# Nanobody design against a Lysobacter DNA-binding transcriptional regulator

The target is a DNA-binding transcriptional regulator from Lysobacter, possibly a single domain of it.

Target sequence: MKRRHTDDEVEDSIAQLARAMLGLRTTQAMQAFLVDLCTPAELEAMTDRWRVVPLVAEGVPYREIHDRTLVSVTTIGRVARTFERGAGGYAAALAGSQPVASRESAA

Starting nanobody, numbered sequentially along the chain: EVQLVESGGGLVQTGDSLRLSCAASGSSGIIQAMAWFRQAPGKQRELVARVGIFGLTTYADFAKVRFTISRDTAKQTVYLQMSSLRPEDTAVYYCAVALSGTAYWGQGTQVTVSS

A model of the two together, with the target as the first chain:
């Protein structure tokens, strides 16, 4: 299925959601939004992926990540591939979640 | 500092049911996931079932029909209800909890299913 013409529609839909998120001022407001927006299964998957991201970025072996997080090796592999070949969102989020001094040195 | 106390194992016959329990105590953080693993002699430890902080359950293929994982958040306890037990389910069953960037493991409880 050719989807080139609908890529702009997908990006617009993502941008609309992202703008709503950026309007939230606190962690508490963002948590409430995610709870309203997502099913428990979606929250589980997203929070599992996020817990894995820093470990992937540090180069921790997948088996050790699994042993430390109890997240499936399949999910860990997916996060690693996305970290390497994705849109760069994981790397940007890691940089934003660190202290300012560490952010400047983390490139 | 996290202590895991497993109970409920034992010797049963093919077709019987067992309920395993694992209580976590001494935790000072949020438990992100609780799981049961098993290890038969000479085999690698394998996942049986996992339940996450949001209630999502994940089962190994052999467990999907016959086993049910559940948790009691107030007691910080995870359960594994095992039904229609078979000799190949014989193993040491381990409780695990993910907390503060690592997992803590119980000592294991033996389940033996005789034919």
């Amino acid at each position: 299925m050719k989807r080139r013409h609908t890529d702009d529609e997908v990006e617009d839909s993502i941008a609309q959601l992202a703008r709503a998120m950026l309007g939230l001022r606190t962690t508490q407001a963002m948590q409430a939004f995610l709870v309203d927006l997502c099913t428990p299964a979606e929250l589980e998957a997203m929070t599992d992926r996020w817990r894995v991201v820093p470990l992937v970025a540090e180069g921790v072996p997948y088996r050790e990540i699994h042993d430390r997080t109890l997240v499936s090796v399949t999910t860990i592999g997916r996060v690693a591939r996305t970290f390497e070949r994705g849109a760069g969102g994981y790397a940007a989020a890691l940089a934003g979640s660190q202290p300012v001094a560490s952010r400047e040195s983390a490139a | 500092e996290v202590q895991l106390v497993e109970s409920g194992g034992g010797l049963v016959q093919t077709g019987d049911s067992l309920r395993l329990s694992c209580a976590a105590s001494g935790s000072s953080g949020i438990i992100q996931a609780m799981a049961w693993f098993r290890q038969a002699p000479g085999k690698q430890r394998e996942l049986v079932a996992r339940v996450g902080i949001f209630g999502l359950t994940t089962y190994a293929d052999f467990a999907k029909v016959r086993f049910t994982i559940s948790r009691d958040t107030a007691k910080q306890t995870v359960y594994l209800q095992m039904s229609s037990l078979r000799p190949e389910d014989t193993a040491v069953y381990y409780c695990a909890v993910a907390l503060s960037g690592t997992a803590y493991w119980g000592q294991g409880t033996q389940v033996t299913v005789s034919s």

All structures and binding effects described here are model predictions, not experimental measurements.

## The CDR2 loop

Let's begin round 1 with L56V, which is predicted to help binding greatly. The binder's Leu56 rests against the target's Glu44 and hydrogen-bonds to it through the backbone. Val56 gives up that bond, as does nearby Phe54, but touches both Glu44 and the target's Pro40, suggesting that a compact, branched side chain fits better here. In the framework, Phe37 gains contact with the target's His66, and Trp105 bonds to the backbone of the target's Asp67. This variant becomes the baseline.

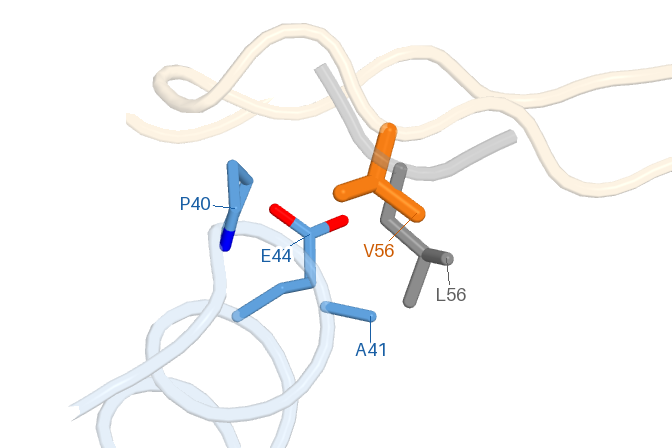
L56V beside the target's Pro40, Ala41 and Glu44, with the old side chain gray, the new one orange and target residues blue. The close-ups each come from a single predicted structure, whose polar contacts are dashed; the discussion ignores those that don't recur across predictions.

Given V56G in round 2, the variant is expected to fall far short of the baseline. Glycine removes the side chain that meets the target's Pro40 and Glu44, and no reliable bound arrangement emerges. Lost packing and a floppier loop are both plausible causes. Val56 stays.

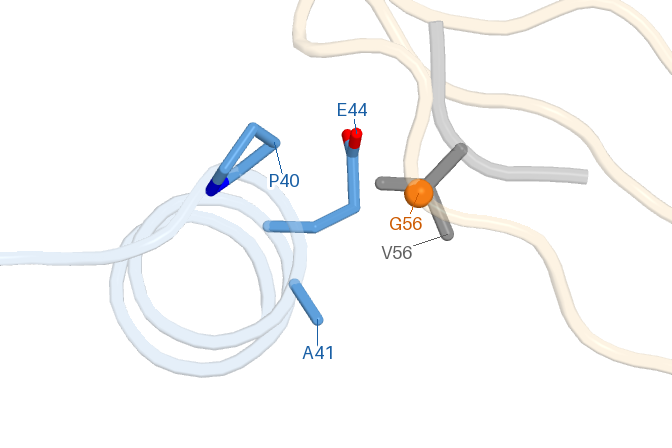
V56G with the target's Pro40, Ala41 and Glu44.

Benchmarked against the baseline, round 3's I53K variant ranks higher for predicted binding. Both isoleucine and lysine only graze the target's Glu44. The binder's Phe54 regains its backbone hydrogen bond to Glu44, while Val56 loses touch with the target's Pro40. A positive charge may suit this acidic neighborhood, but Lys53 forms no salt bridge, so the contacts do not clearly explain the gain. I53K is carried forward.

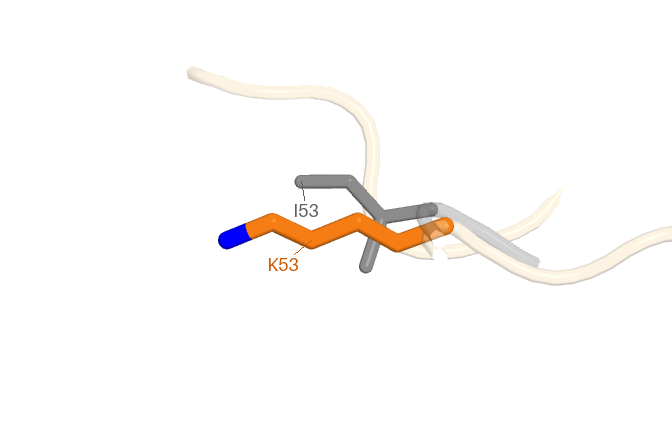
I53K, with no target residue near enough to be drawn.

Round 4 brings G52N/F54D, which is predicted to hurt binding badly. In the baseline, Gly52 hardly meets the target's Glu44, whereas Phe54 lies across the target's Pro40, Leu43, Glu44 and Thr47. The variant has no dependable pose. Aspartate replaces a hydrophobic ring with a negative charge beside a glutamate, which looks unfavorable, but this round cannot separate the two changes. Neither is kept.

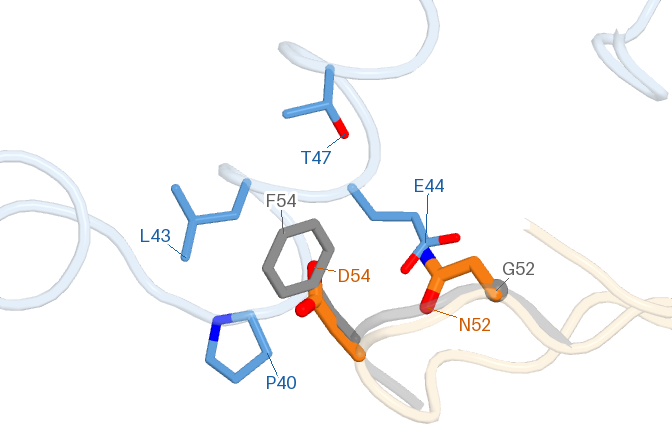
G52N/F54D laid onto the earlier design's pose, with the target's Pro40, Leu43, Glu44 and Thr47.

With K53R/V97I in round 5, the variant is expected to roughly equal the baseline. Arg53 keeps the positive charge and turns a glancing contact with the target's Glu44 into a backbone hydrogen bond. In CDR3, Ile97 only brushes the target's Leu70, just as valine does. These are conservative swaps at the margin of the interface, and the baseline stands.

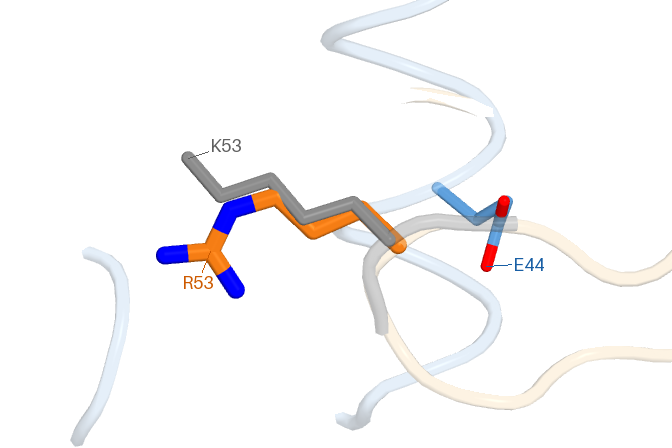
K53R beside the target's Glu44.

Round 6's variant, with G52N alone, ranks far below the baseline for predicted binding. Gly52 has only a faint contact with the target's Glu44, yet asparagine here leaves the complex without a credible pose. Glycine may provide clearance or a backbone shape that the loop needs. G52N is rejected, and since it is enough to account for round 4, the effect of F54D remains unknown.

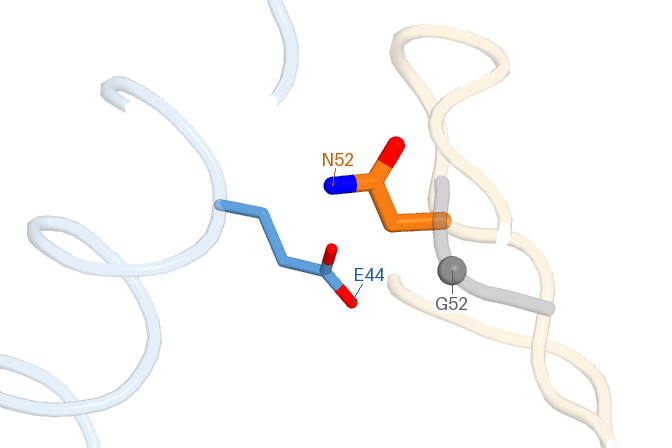
G52N beside the target's Glu44.

Now consider G52Y in round 7, which is predicted to weaken binding severely. A bulky aromatic ring replaces the glycine at the edge of the target's Glu44, and again the binder finds no convincing placement. Two quite different side chains giving the same result supports a need for glycine's small size or flexibility. Gly52 stays.

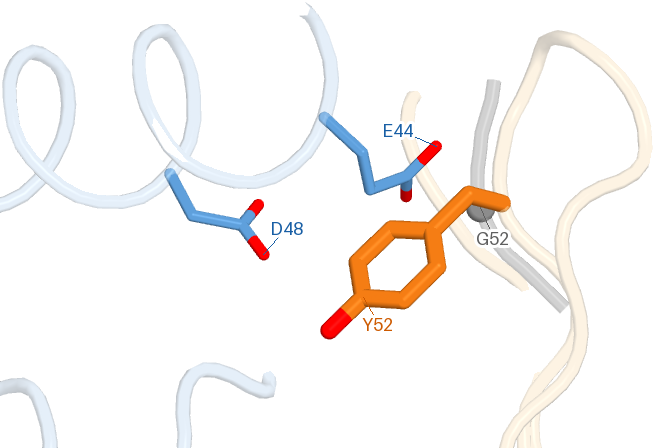
G52Y laid onto the earlier design's pose, with the target's Glu44 and Asp48.

Given F54L in round 8, the variant is expected to bind about as well as the baseline. Leucine keeps phenylalanine's contacts with the target's Pro40, Leu43 and Glu44, including the backbone bond, but misses Thr47. The binder's Gly55 and Val56 gain backbone bonds to Glu44, and Val56 meets Pro40 again. In exchange, the binder's Arg50 loses its salt bridge to Glu44, and Gly101 its backbone bond to the target's Arg68. An aromatic ring appears unnecessary, but the baseline keeps Phe54 for now.

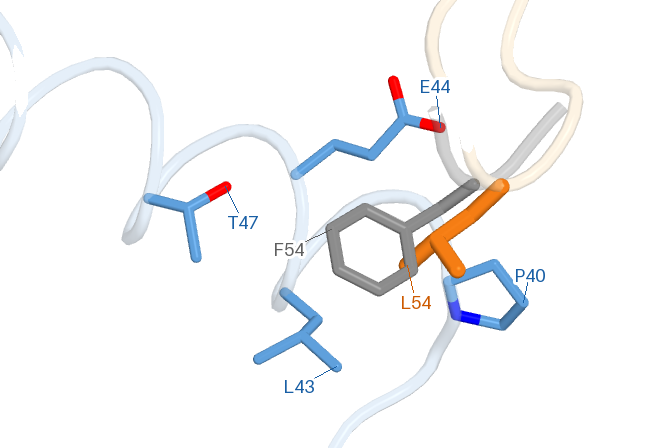
F54L with the target's Pro40, Leu43, Glu44 and Thr47.

## CDR2 together with CDR3

Set against the baseline, round 9's F54L/G101I variant ranks higher for predicted binding. Leu54 brings the same CDR2 rearrangement as before, again without the Arg50 bridge to the target's Glu44. In CDR3, Ile101 preserves glycine's backbone bond to the target's Arg68 and adds hydrophobic contact with the target's Leu55, although the binder's Ala103 slips off the target's Leu70. Since F54L alone is about neutral, G101I probably supplies the gain in this pairing. Both changes enter the baseline.

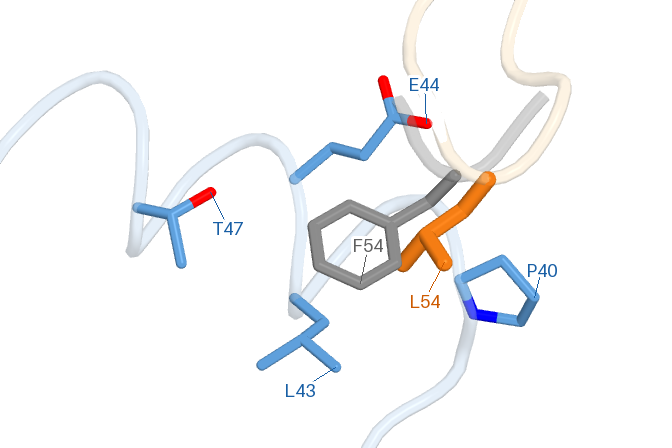
F54L, one of this round's two changes, with the target's Pro40, Leu43, Glu44 and Thr47.

Round 10 turns to V56N/A98R, which is predicted to damage binding heavily. The baseline's Val56 now nestles against the target's Pro40, Ala41 and Glu44, and its Ala98 against the target's Thr69 and Leu70. With a polar amide at one site and a long, charged side chain at the other, no trustworthy pose remains. Either could spoil a close nonpolar fit, and both are discarded.

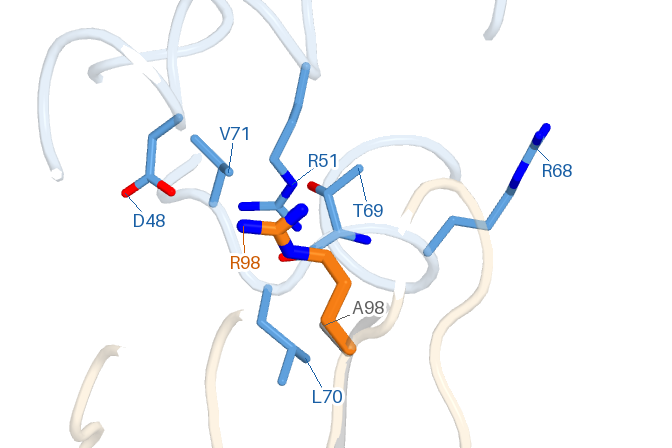
A98R laid onto the earlier design's pose, with the target's Asp48, Arg51, Arg68, Thr69, Leu70 and Val71.

With G52S in round 11, the variant is expected to fall short of the baseline. Unlike glycine, serine presses against the target's Glu44 and hydrogen-bonds to it, and the binder's Arg50 recovers its salt bridge there. However, the binder's Lys53, Leu54 and Gly55 all lose their backbone bonds to Glu44. Even a small side chain seems to disturb the way the loop cradles this glutamate, so Gly52 is retained.

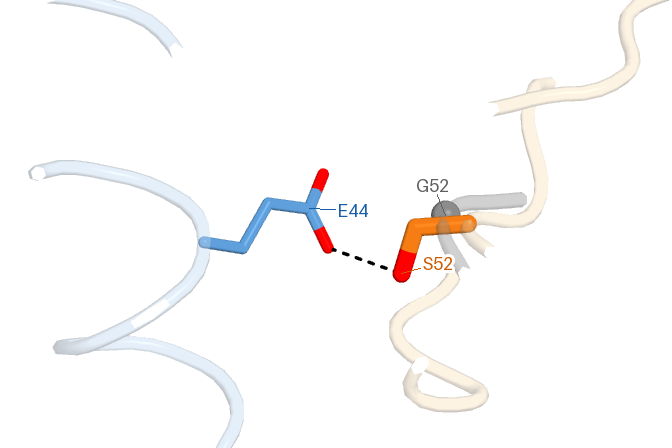
G52S beside the target's Glu44.

Compared with the baseline, round 12's G55Q/A96M variant ranks much lower for predicted binding. Gln55 keeps the backbone bond to the target's Glu44, and Met96 touches the target's Leu70 as alanine does. The binder's Ala35 and Arg50 also settle against Leu70. But Phe37 leaves the target's His66, Arg45 loses its salt bridge to the target's Asp67, and Val56 its backbone bond to Glu44. Added bulk may shift the binder, though neither change can be singled out. The baseline is unchanged.

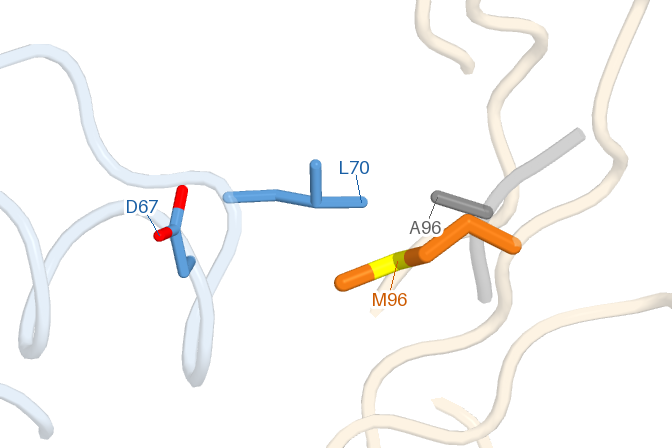
A96M with the target's Asp67 and Leu70.

## Positions 50 to 54 and the far end of CDR3

Let's look at R50N in round 13, which is predicted to hurt binding greatly. The binder's Arg50 forms a salt bridge with the target's Asp48 and a hydrogen bond to the backbone of Leu70, despite lying near the target's like-charged Arg51. The shorter, neutral asparagine merely skims Leu70. The binder's Ala103 regains contact with Leu70, while Trp105 stops leaning on the target's Asp67. Relieving the repulsion apparently cannot repay the lost bonds, and Arg50 stays.

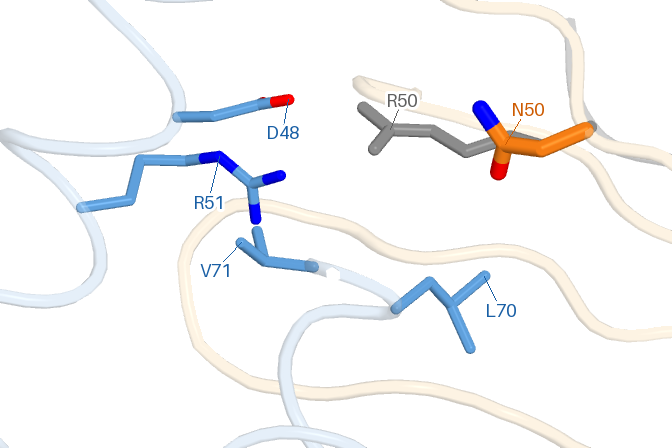
R50N with the target's Asp48, Arg51, Leu70 and Val71.

Given A103K in round 14, the variant is expected to trail the baseline by a wide margin. The binder's Ala103 sits against the target's Arg68, and their backbones hydrogen-bond to each other. With lysine, no reliable pose is found. A long, positive side chain could crowd this close approach or repel the arginine. Ala103 is kept.

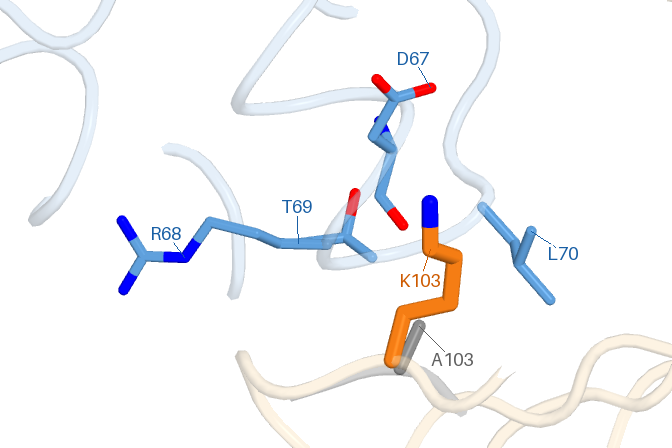
A103K with the target's Asp67, Arg68, Thr69 and Leu70.

Benchmarked against the baseline, round 15's G52L/S100T variant ranks far lower for predicted binding. Leu52 presses on the target's Glu44, which glycine only grazes, while the binder's Gly55 and Val56 lose their backbone bonds to it. Thr100 retains serine's backbone bond to the target's Arg51 and adds packing there, and the binder's Trp105 loses its packing against the target's Asp67. Earlier rounds make G52L the likelier cause, but it is not isolated here. Neither change is adopted.

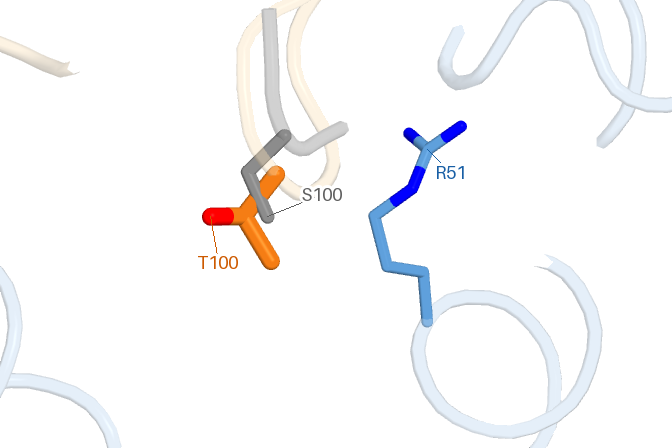
S100T beside the target's Arg51.

Round 16 takes up S100L/I101S, which is predicted to leave binding about the same. Leu100 adds contact with the target's Arg51, while Ser101 gives up isoleucine's contact with the target's Leu55. Both positions keep their backbone bonds, to the target's Arg51 and Arg68 respectively. Packing gained at one may offset packing lost at the other, though neither change is tested alone. The baseline holds.

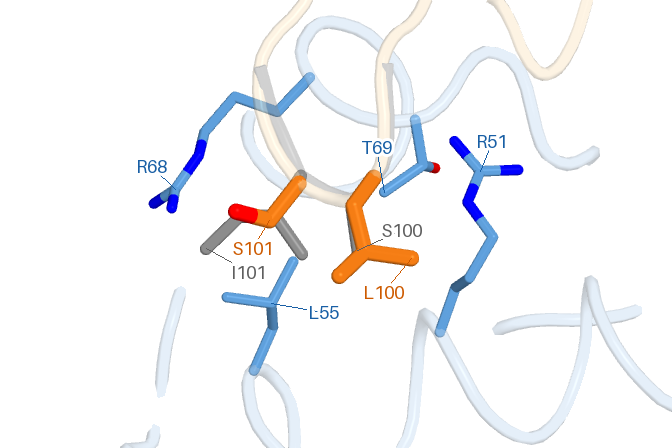
S100L/I101S with the target's Arg51, Leu55, Arg68 and Thr69.

With R50T in round 17, the variant is expected to bind far less well than the baseline. Threonine has no lasting contact with the target, forfeiting arginine's links to the target's Asp48 and Leu70. The binder's Ala33 picks up Leu70, but Trp105 loses both that residue and its bond to the backbone of the target's Asp67. As with asparagine, a short, neutral side chain seems unable to span the gap. Arg50 remains.

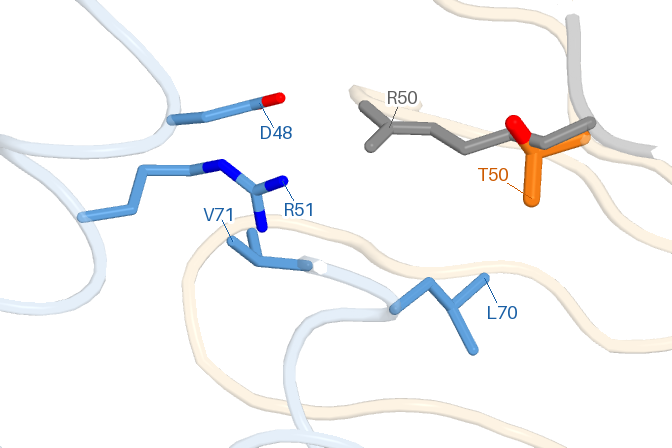
R50T with the target's Asp48, Arg51, Leu70 and Val71.

Ranked against the baseline, round 18's L54N variant comes out lower for predicted binding. Of leucine's contacts with the target's Pro40, Leu43 and Glu44, asparagine keeps only Pro40. Backbone bonds to Glu44 disappear at binder positions 53, 54 and 55, and Val56 leaves Pro40. The binder's Arg50 bridges to Glu44 again and Ala33 touches the target's Leu70, without making up the difference. Since phenylalanine and leucine both serve here, hydrophobic bulk probably seats the loop. Leu54 stays.

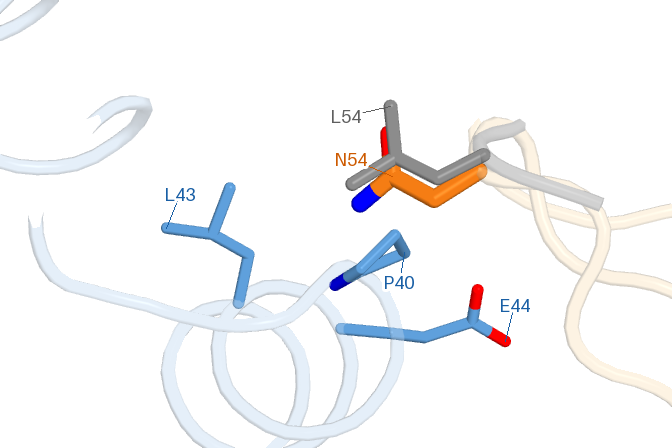
L54N with the target's Pro40, Leu43 and Glu44.

## The interface as a whole

The best design overall comes from round 9 and carries I53K/F54L/L56V/G101I. It has a confidently modelled interface and is predicted to bind far better than the starting nanobody.

Final sequence: EVQLVESGGGLVQTGDSLRLSCAASGSSGIIQAMAWFRQAPGKQRELVARVGKLGVTTYADFAKVRFTISRDTAKQTVYLQMSSLRPEDTAVYYCAVALSITAYWGQGTQVTVSS

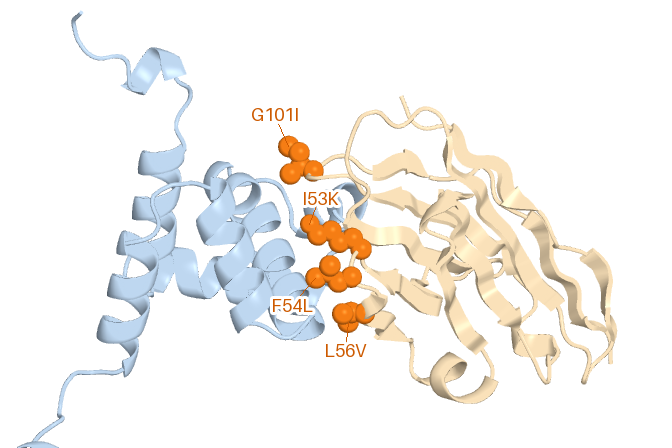
The whole final complex, with the target pale blue, the binder pale orange and side chains that differ from the start as orange spheres.

The predictions favor a CDR2 whose backbone, from position 53 to 56, hydrogen-bonds to the target's Glu44. That loop does best with glycine at 52, lysine or perhaps arginine at 53, leucine or phenylalanine at 54, and valine at 56, the last two positions covering the patch around the target's Pro40. The binder's Arg50 supplies the reach and charge to engage the target's Asp48 and the backbone of Leu70. Its salt bridge to Glu44 appears dispensable.

In CDR3, the predictions favor backbone bonds to the target's Arg51 and Arg68, along with a hydrophobic side chain such as Ile101 against the target's Leu55. Alanine remains the best-supported choice at 96, 98 and 103, although the first two are changed only in combinations. The framework contributes too, with Phe37 and Trp105 against the target's Leu70 and Arg45 paired with the target's Asp67.

The models disfavor every side chain tried at 52, short neutral residues at 50, asparagine at 54, glycine at 56 and lysine at 103. They also caution against adding a local contact at the expense of the backbone bonds around the target's Glu44.